Scientist: The surface this nanobody covers is a patch of helices, loops and short strands on AllS, an HTH-type transcriptional activator from Halomonadaceae. Numbering is sequential along each chain.

Target: MFMIQPQWLRTFETLVESGSFTRAAERLDLTQAAVSQHIKHLETRLGQLLLRQSRSLELTRLAMLCLTINRSCGSPISVYSSA

Starting binder: QVQLVESGGGLVQPGGSLRLSCAASGSDFSVYSYGWYRQAPGKQRELVAHIALFGTTNYADSVKGRFTISRDNAKNTVYLQMNSLKPEDTAVYYCNEQPPRITDDGWPTESDVDSWGQGTQVTVSS

Structure prediction before any mutation:
Amino acid sequence: MFMIQPQWLRTFETLVESGSFTRAAERLDLTQAAVSQHIKHLETRLGQLLLRQSRSLELTRLAMLCLTINRSCGSPISVYSSA
Amino acid sequence: QVQLVESGGGLVQPGGSLRLSCAASGSDFSVYSYGWYRQAPGKQRELVAHIALFGTTNYADSVKGRFTISRDNAKNTVYLQMNSLKPEDTAVYYCNEQPPRITDDGWPTESDVDSWGQGTQVTVSS
């Protein structure tokens, strides 16, 4: 795979925003397995996005940068000339 | 140094409304999620509303349809609009700040909270 599919990035953003795999799956009309697979695909291309903690997953610094600096990591247009 | 300052609490009659504010300073507001917890005398502190980085909200069942959490990133402020207040809503309300996390049910845990405010009292007289 040479490219990041936009749906994988949308899945990741939805996962972070909804806070759980179950909620992300519901919102995207996917299985939890499909959500997990999309995250794995992203991590293969980008590096580790999630760290296991005892009862939760924490976002890595890479994940936070992807979400804040370039919210549309797979979006064709993410730059704005206006304030 | 992050500081969280709650305001807007007070005494109100049942059926009334209040708007709580939580002013955050000293951090990059846009990279955190925020929650409102409440604690009534003799009870455990409970999360009642949560707002994620990009505005997705979640509510405890006991307040759905009555409470609305919102954030204003330009003012570094989180709000809790409380309508149709009931005596059981009487509590000290606390704002908190935490980095986003993935949990089993989408609810953040109290152990992941980075910062707490001092609390504001809400009293709904019966």

Colleague: None of these binders has been made or tested; structures and outcomes alike are computed. Initially, CDR1 meets target M64 and T68, CDR2 surrounds target E17, and CDR3 reaches target L15, F21 and L57.

Scientist: Does the binder attach better with L to Y at position 53, F to V at 54 and G to H at 106?

Colleague: No, predicted binding is far worse, and no reliable complex emerges. Valine may poorly replace the ring lying against target E17, L67 and R71, but the three replacements are inseparable.

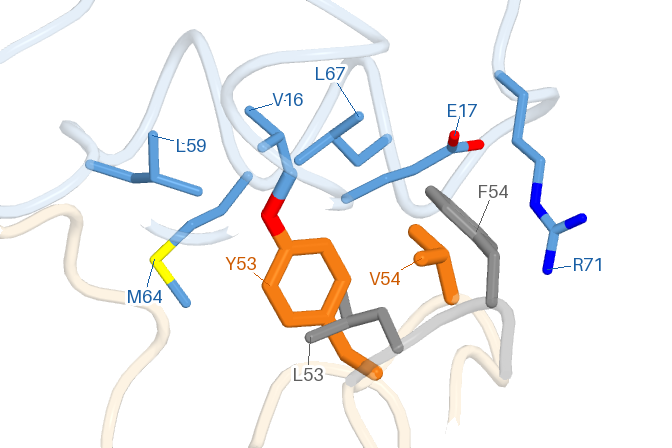
Replacements at 53 and 54 near target E17, L67 and R71, with old side chains gray, new ones orange and target residues blue. These views use one predicted model apiece and draw its polar contacts as dashes; the description keeps to bonds found in a majority of the models.

Scientist: Is the target held less tightly after S to L at position 30?

Colleague: No, more tightly in the prediction, so this becomes the parent sequence. Neither CDR1 residue touches the target steadily. Binder Y32 gains contact with target M64, suggesting an indirect effect.

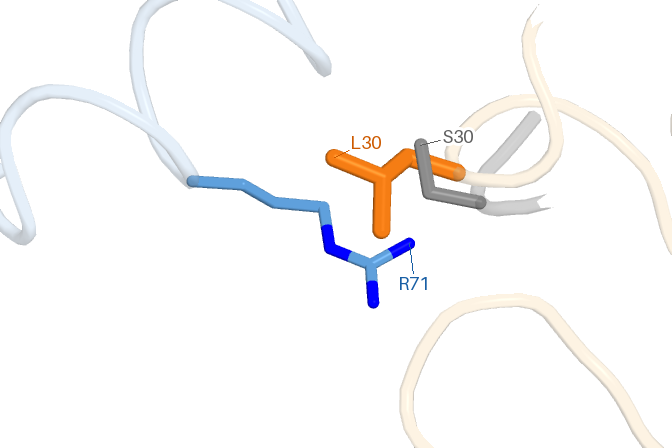
S to L at position 30, near target R71.

Scientist: Suppose S to R at position 33, P to V at 100 and D to S at 105 leave binding about equal. True?

Colleague: False; this candidate is predicted to bind better and becomes the parent sequence. R33 grazes target V16, V100 keeps proline's contacts with target V16 and L59, and position 105 loses its backbone hydrogen bond to target R23. The contacts don't explain the gain.

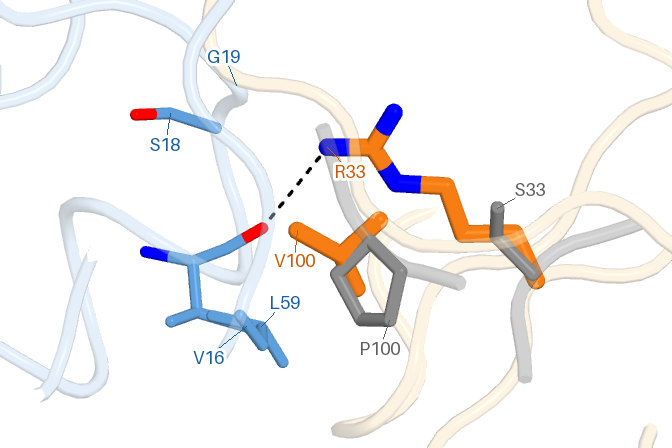
Replacements at 33 and 100, near target V16, G19 and L59.

Scientist: Do L to Q at position 30, F to M at 54 and V to G at 100 improve attachment?

Colleague: No, modelled binding falls sharply, with no dependable placement. Glycine removes the side chain covering target V16 and L59, and methionine removes the ring beside target E17; either could matter.

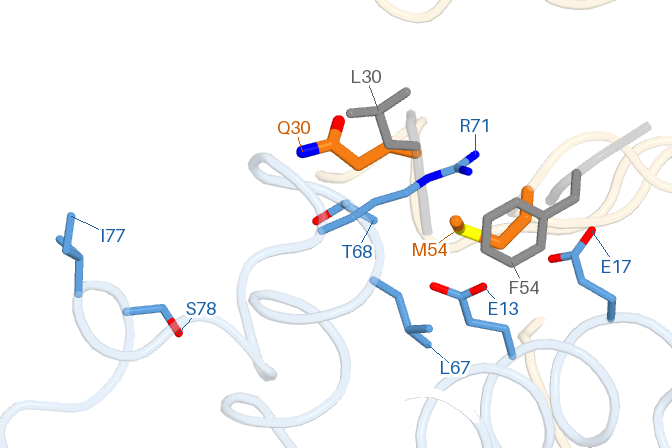
Replacements at 30 and 54, near target E17, T68 and R71.

Scientist: Is binding looser with F to Y at position 54, P to R at 99 and W to E at 107?

Colleague: No, it is predicted to be tighter, and all three enter the parent sequence. Tyrosine adds a hydrogen bond to target E13, while R99 and E107 form salt bridges with target E58 and R23. Each suits its partner, though none earns individual credit.

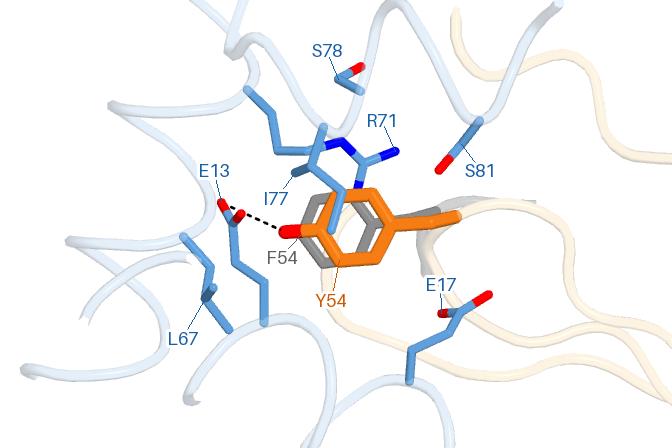
F to Y at position 54, near target E13, E17 and R71.

Scientist: True or false: Y to S at position 54, G to S at 55 and G to K at 106 make little difference?

Colleague: False; expected binding is far worse, and the model finds no convincing complex. The ring disappears, as do two glycines whose backbones bonded to target E17 and R23. Their flexibility may matter.

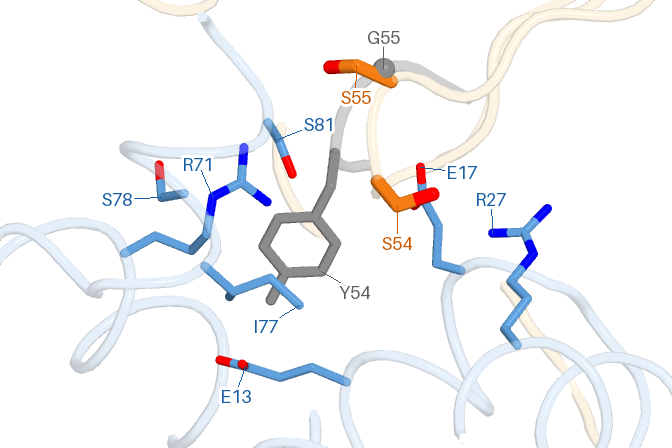
Replacements at 54 and 55, overlaid on the earlier pose near target E13, E17 and R71.

Scientist: Does I to P at position 102 help the binder attach?

Colleague: No, predicted attachment is much weaker. Isoleucine nestles among target L15, G19, S20, F21 and L57, pairing backbones with L57. Proline keeps only L15 and L57 and, lacking an amide hydrogen, loses that pairing. New backbone bonds nearby apparently cannot compensate.

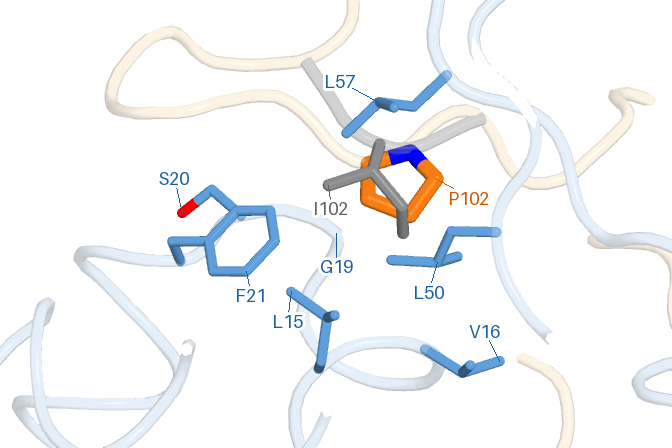
I to P at position 102, near target L15, F21 and L57.

Scientist: Do S to I at position 105, E to Y at 107 and D to S at 112 loosen the hold?

Colleague: Yes, greatly, by prediction. Tyrosine still touches target R23 but forms no salt bridge, and binder G106 loses its bond there. Position 105 keeps its backbone bond and 112 remains uninvolved, so the cause is uncertain.

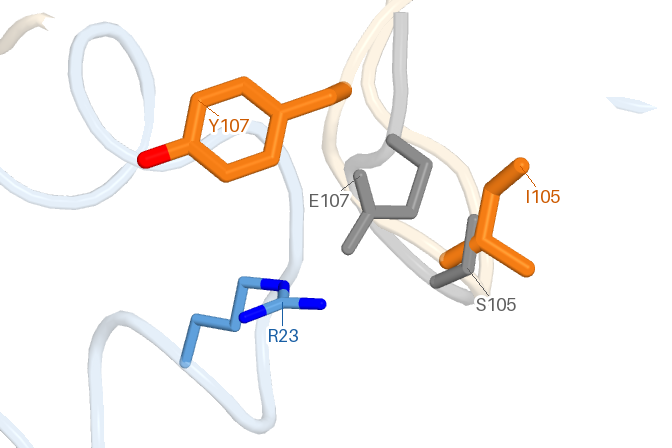
Replacements at 105 and 107, near target R23.

Scientist: My claim is that A to V at position 52 leaves binding about equal.

Colleague: False; computed binding is far worse. Alanine sits against target E17. Valine loses that contact, and binder L53 and Y54 lose their backbone bonds to E17, suggesting that branching disturbs a tight fit.

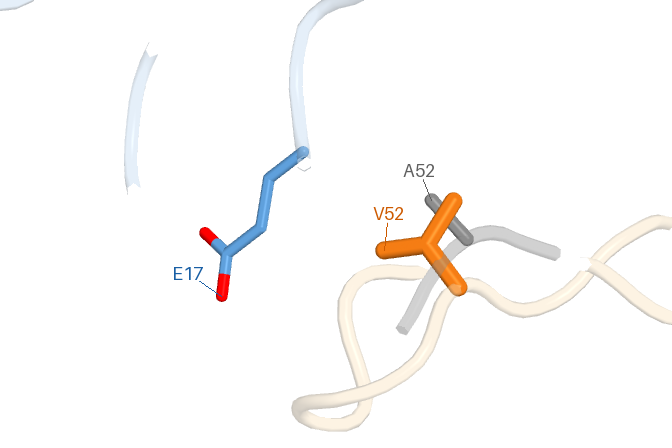
A to V at position 52, near target E17.

Scientist: Is attachment better with D to H at position 28, L to R at 53 and E to D at 107?

Colleague: No, it is predicted to be worse. Histidine gives up a salt bridge with target R61, and arginine trades target V16 and R71 for L67. Aspartate keeps the bridge to target R23, so the other replacements look likelier causes.

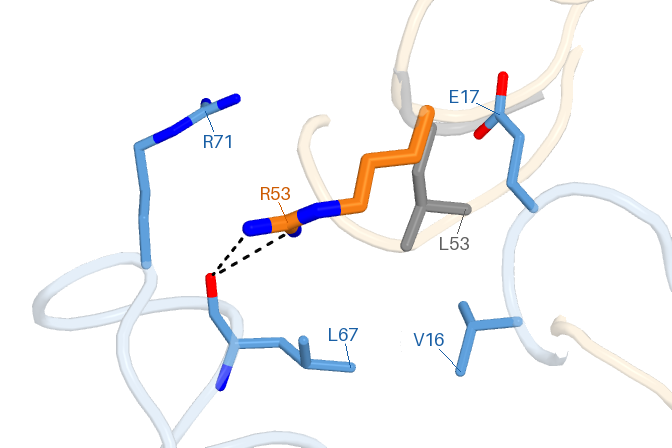
L to R at position 53, near target V16, E17, L67 and R71.

Scientist: Will binding weaken with L to P at position 30, I to L at 102 and D to W at 112?

Colleague: Yes, drastically in the model, leaving no trustworthy arrangement. Proline could disrupt the backbone bond to target R71, and leucine might fit differently against target L15 and F21.

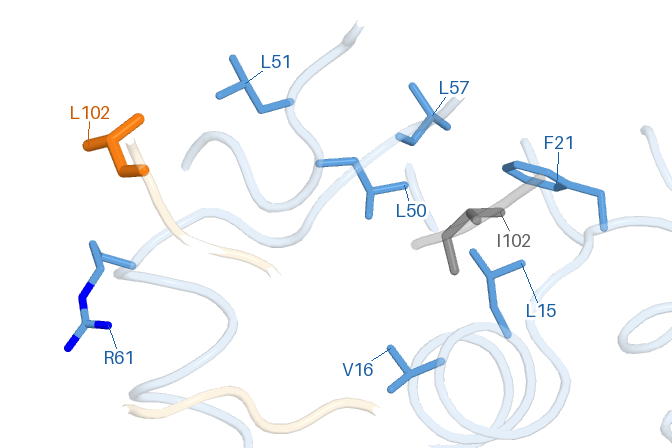
I to L at position 102, overlaid on the earlier pose near target L15, F21 and L57.

Scientist: L to F at position 53 binds about like the parent sequence. True or false?

Colleague: False; predicted binding is much worse. Leucine touches target V16, and its backbone bonds to target E17 and R71. Phenylalanine meets only target L67, and neighbouring E17 contacts vanish, so its bulk probably displaces CDR2.

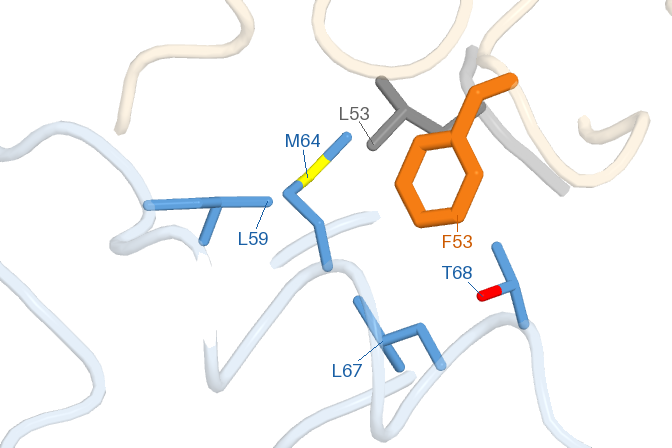
L to F at position 53, with the old binder overlaid on the new pose near target M64 and L67.

Scientist: Does Y to L at position 54 give better attachment?

Colleague: No, far worse is expected. Leucine still touches target E13 and E17 and reaches L67, but loses the E13 hydrogen bond and the R71 contact. A flat ring seems to suit this surface better.

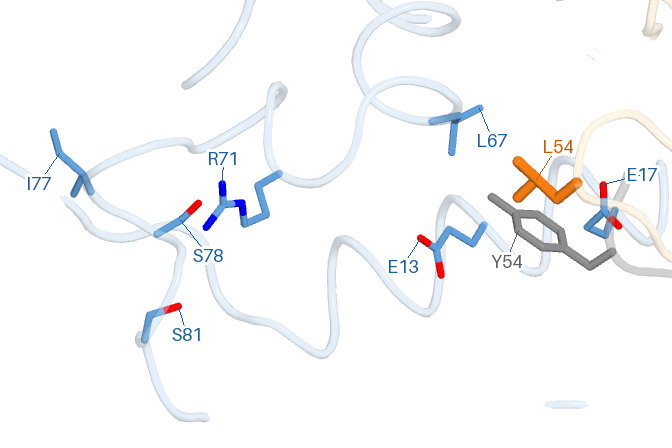
Y to L at position 54, near target E13, E17, L67 and R71.

Scientist: Is the target bound less tightly after E to L at position 107?

Colleague: No, about equally in the prediction, and the parent sequence stays. Leucine only brushes target R23, so the lost salt bridge appears dispensable, perhaps because water competes for such charges.

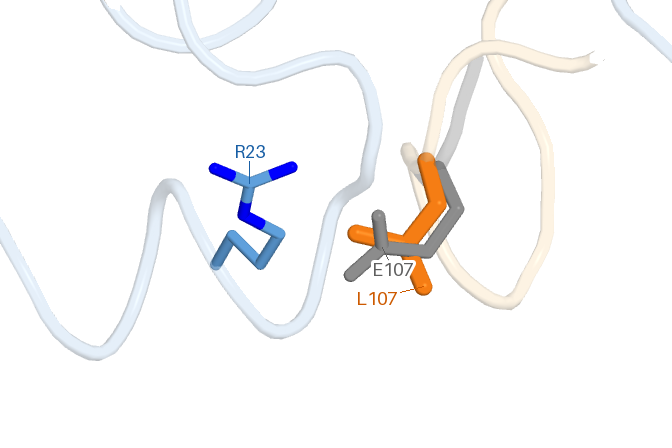
E to L at position 107, near target R23.

Scientist: Suppose Y to G at position 54 changes little. True?

Colleague: False; modelled binding drops steeply. Glycine scarcely reaches target E17 and abandons E13 and R71, while binder L53 loses its E17 bond. The ring probably also steadies the loop.

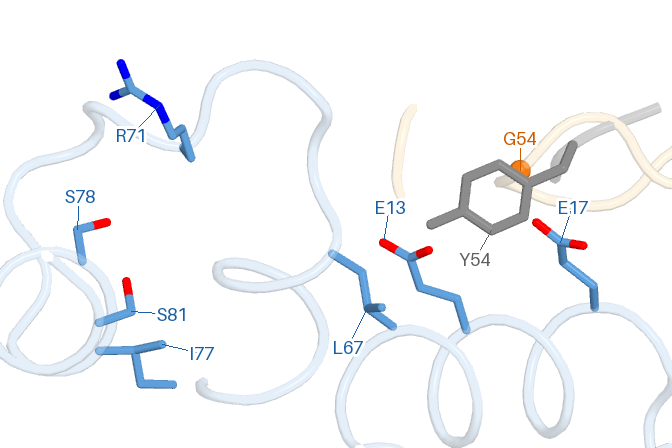
Y to G at position 54, near target E13, E17 and R71.

Scientist: Does the candidate with A to P at position 52, Y to F at 54 and S to R at 105 attach better?

Colleague: No, far less well by prediction. Positions 52 through 56 all lose contacts with target E17, while R105 keeps its bond to target R23. Phenylalanine worked in earlier parent sequences, so proline is the likelier disruptor.

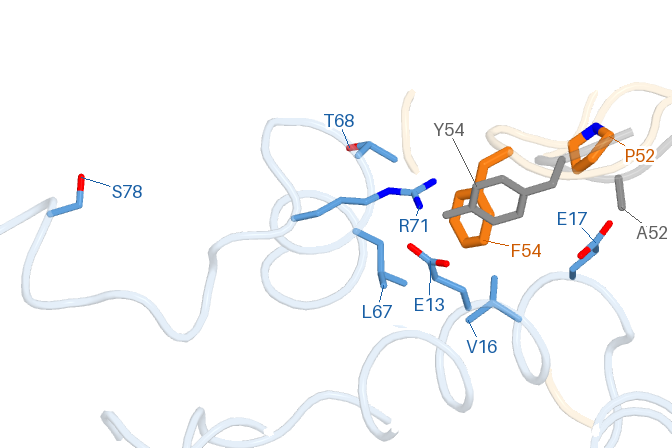
Replacements at 52 and 54, near target E13, V16, E17 and L67.

Scientist: Do G to L at position 106, S to T at 111 and D to E at 112 weaken the hold?

Colleague: Yes, the predicted loss is large. Leucine touches target R23, but backbone bonds to it from 105 and 106 disappear. Positions 111 and 112 make no steady contact, so lost glycine flexibility is a plausible cause.

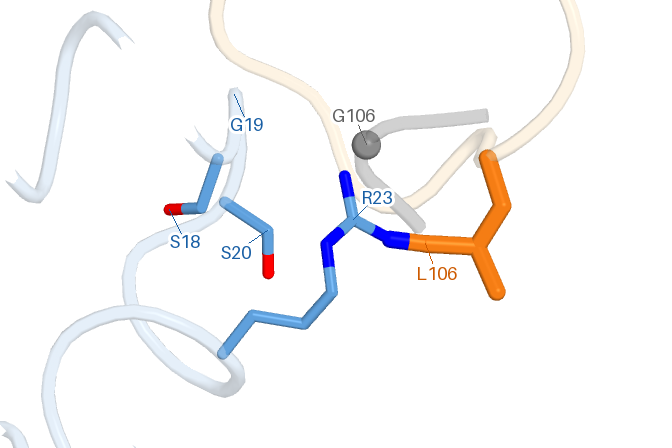
G to L at position 106, near target S20 and R23.

Scientist: True or false: Y to F at position 54, V to P at 100 and I to V at 102 leave binding about equal?

Colleague: False; computed binding is worse. Phenylalanine loses the hydrogen bond to target E13, and the shorter valine no longer reaches target G19. Proline keeps its contacts. Either loss could contribute.

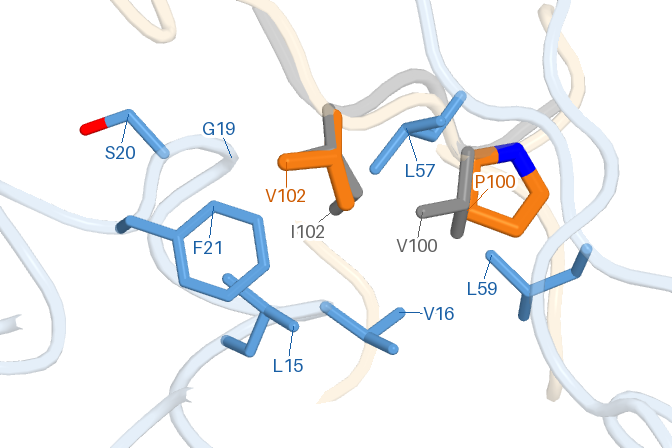
Replacements at 100 and 102, near target L15, V16, G19 and L59.

Scientist: Which design comes out best?

Colleague: The parent sequence carrying L30, R33, Y54, R99, V100, S105 and E107. It is predicted to bind far better than the start, with a confidently modelled interface.

Its sequence: QVQLVESGGGLVQPGGSLRLSCAASGSDFLVYRYGWYRQAPGKQRELVAHIALYGTTNYADSVKGRFTISRDNAKNTVYLQMNSLKPEDTAVYYCNEQRVRITDSGEPTESDVDSWGQGTQVTVSS

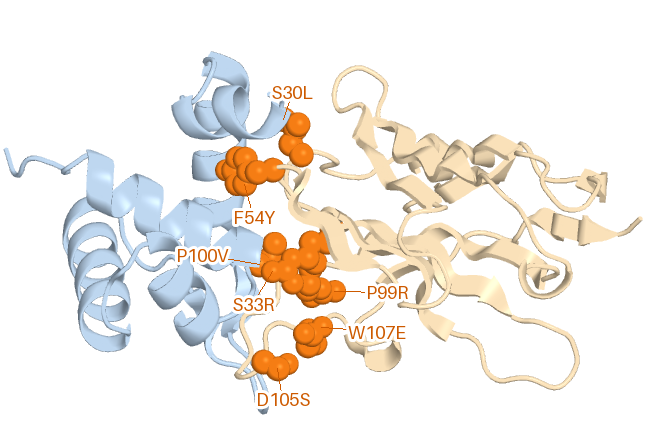
The final complex, with target pale blue, binder pale orange and side chains differing from the start as orange spheres.

Scientist: What does this target want from a binder?

Colleague: The predictions favor a CDR2 fitted closely around target E17: small alanine at 52, leucine at 53 and an aromatic ring at 54, probably best as tyrosine reaching target E13. In CDR3, they favor isoleucine at 102 against target L15, F21 and L57, with its backbone pairing intact, and a compact nonpolar residue at 100. Binder R99 and R101 complement target E58, and binder D28 complements target R61, whereas the charge at 107 looks optional. Avoid extra bulk at 52 or 53, losing the ring at 54, and proline at 102. Glycines at 55 and 106 seem worth keeping, though neither is ever replaced alone.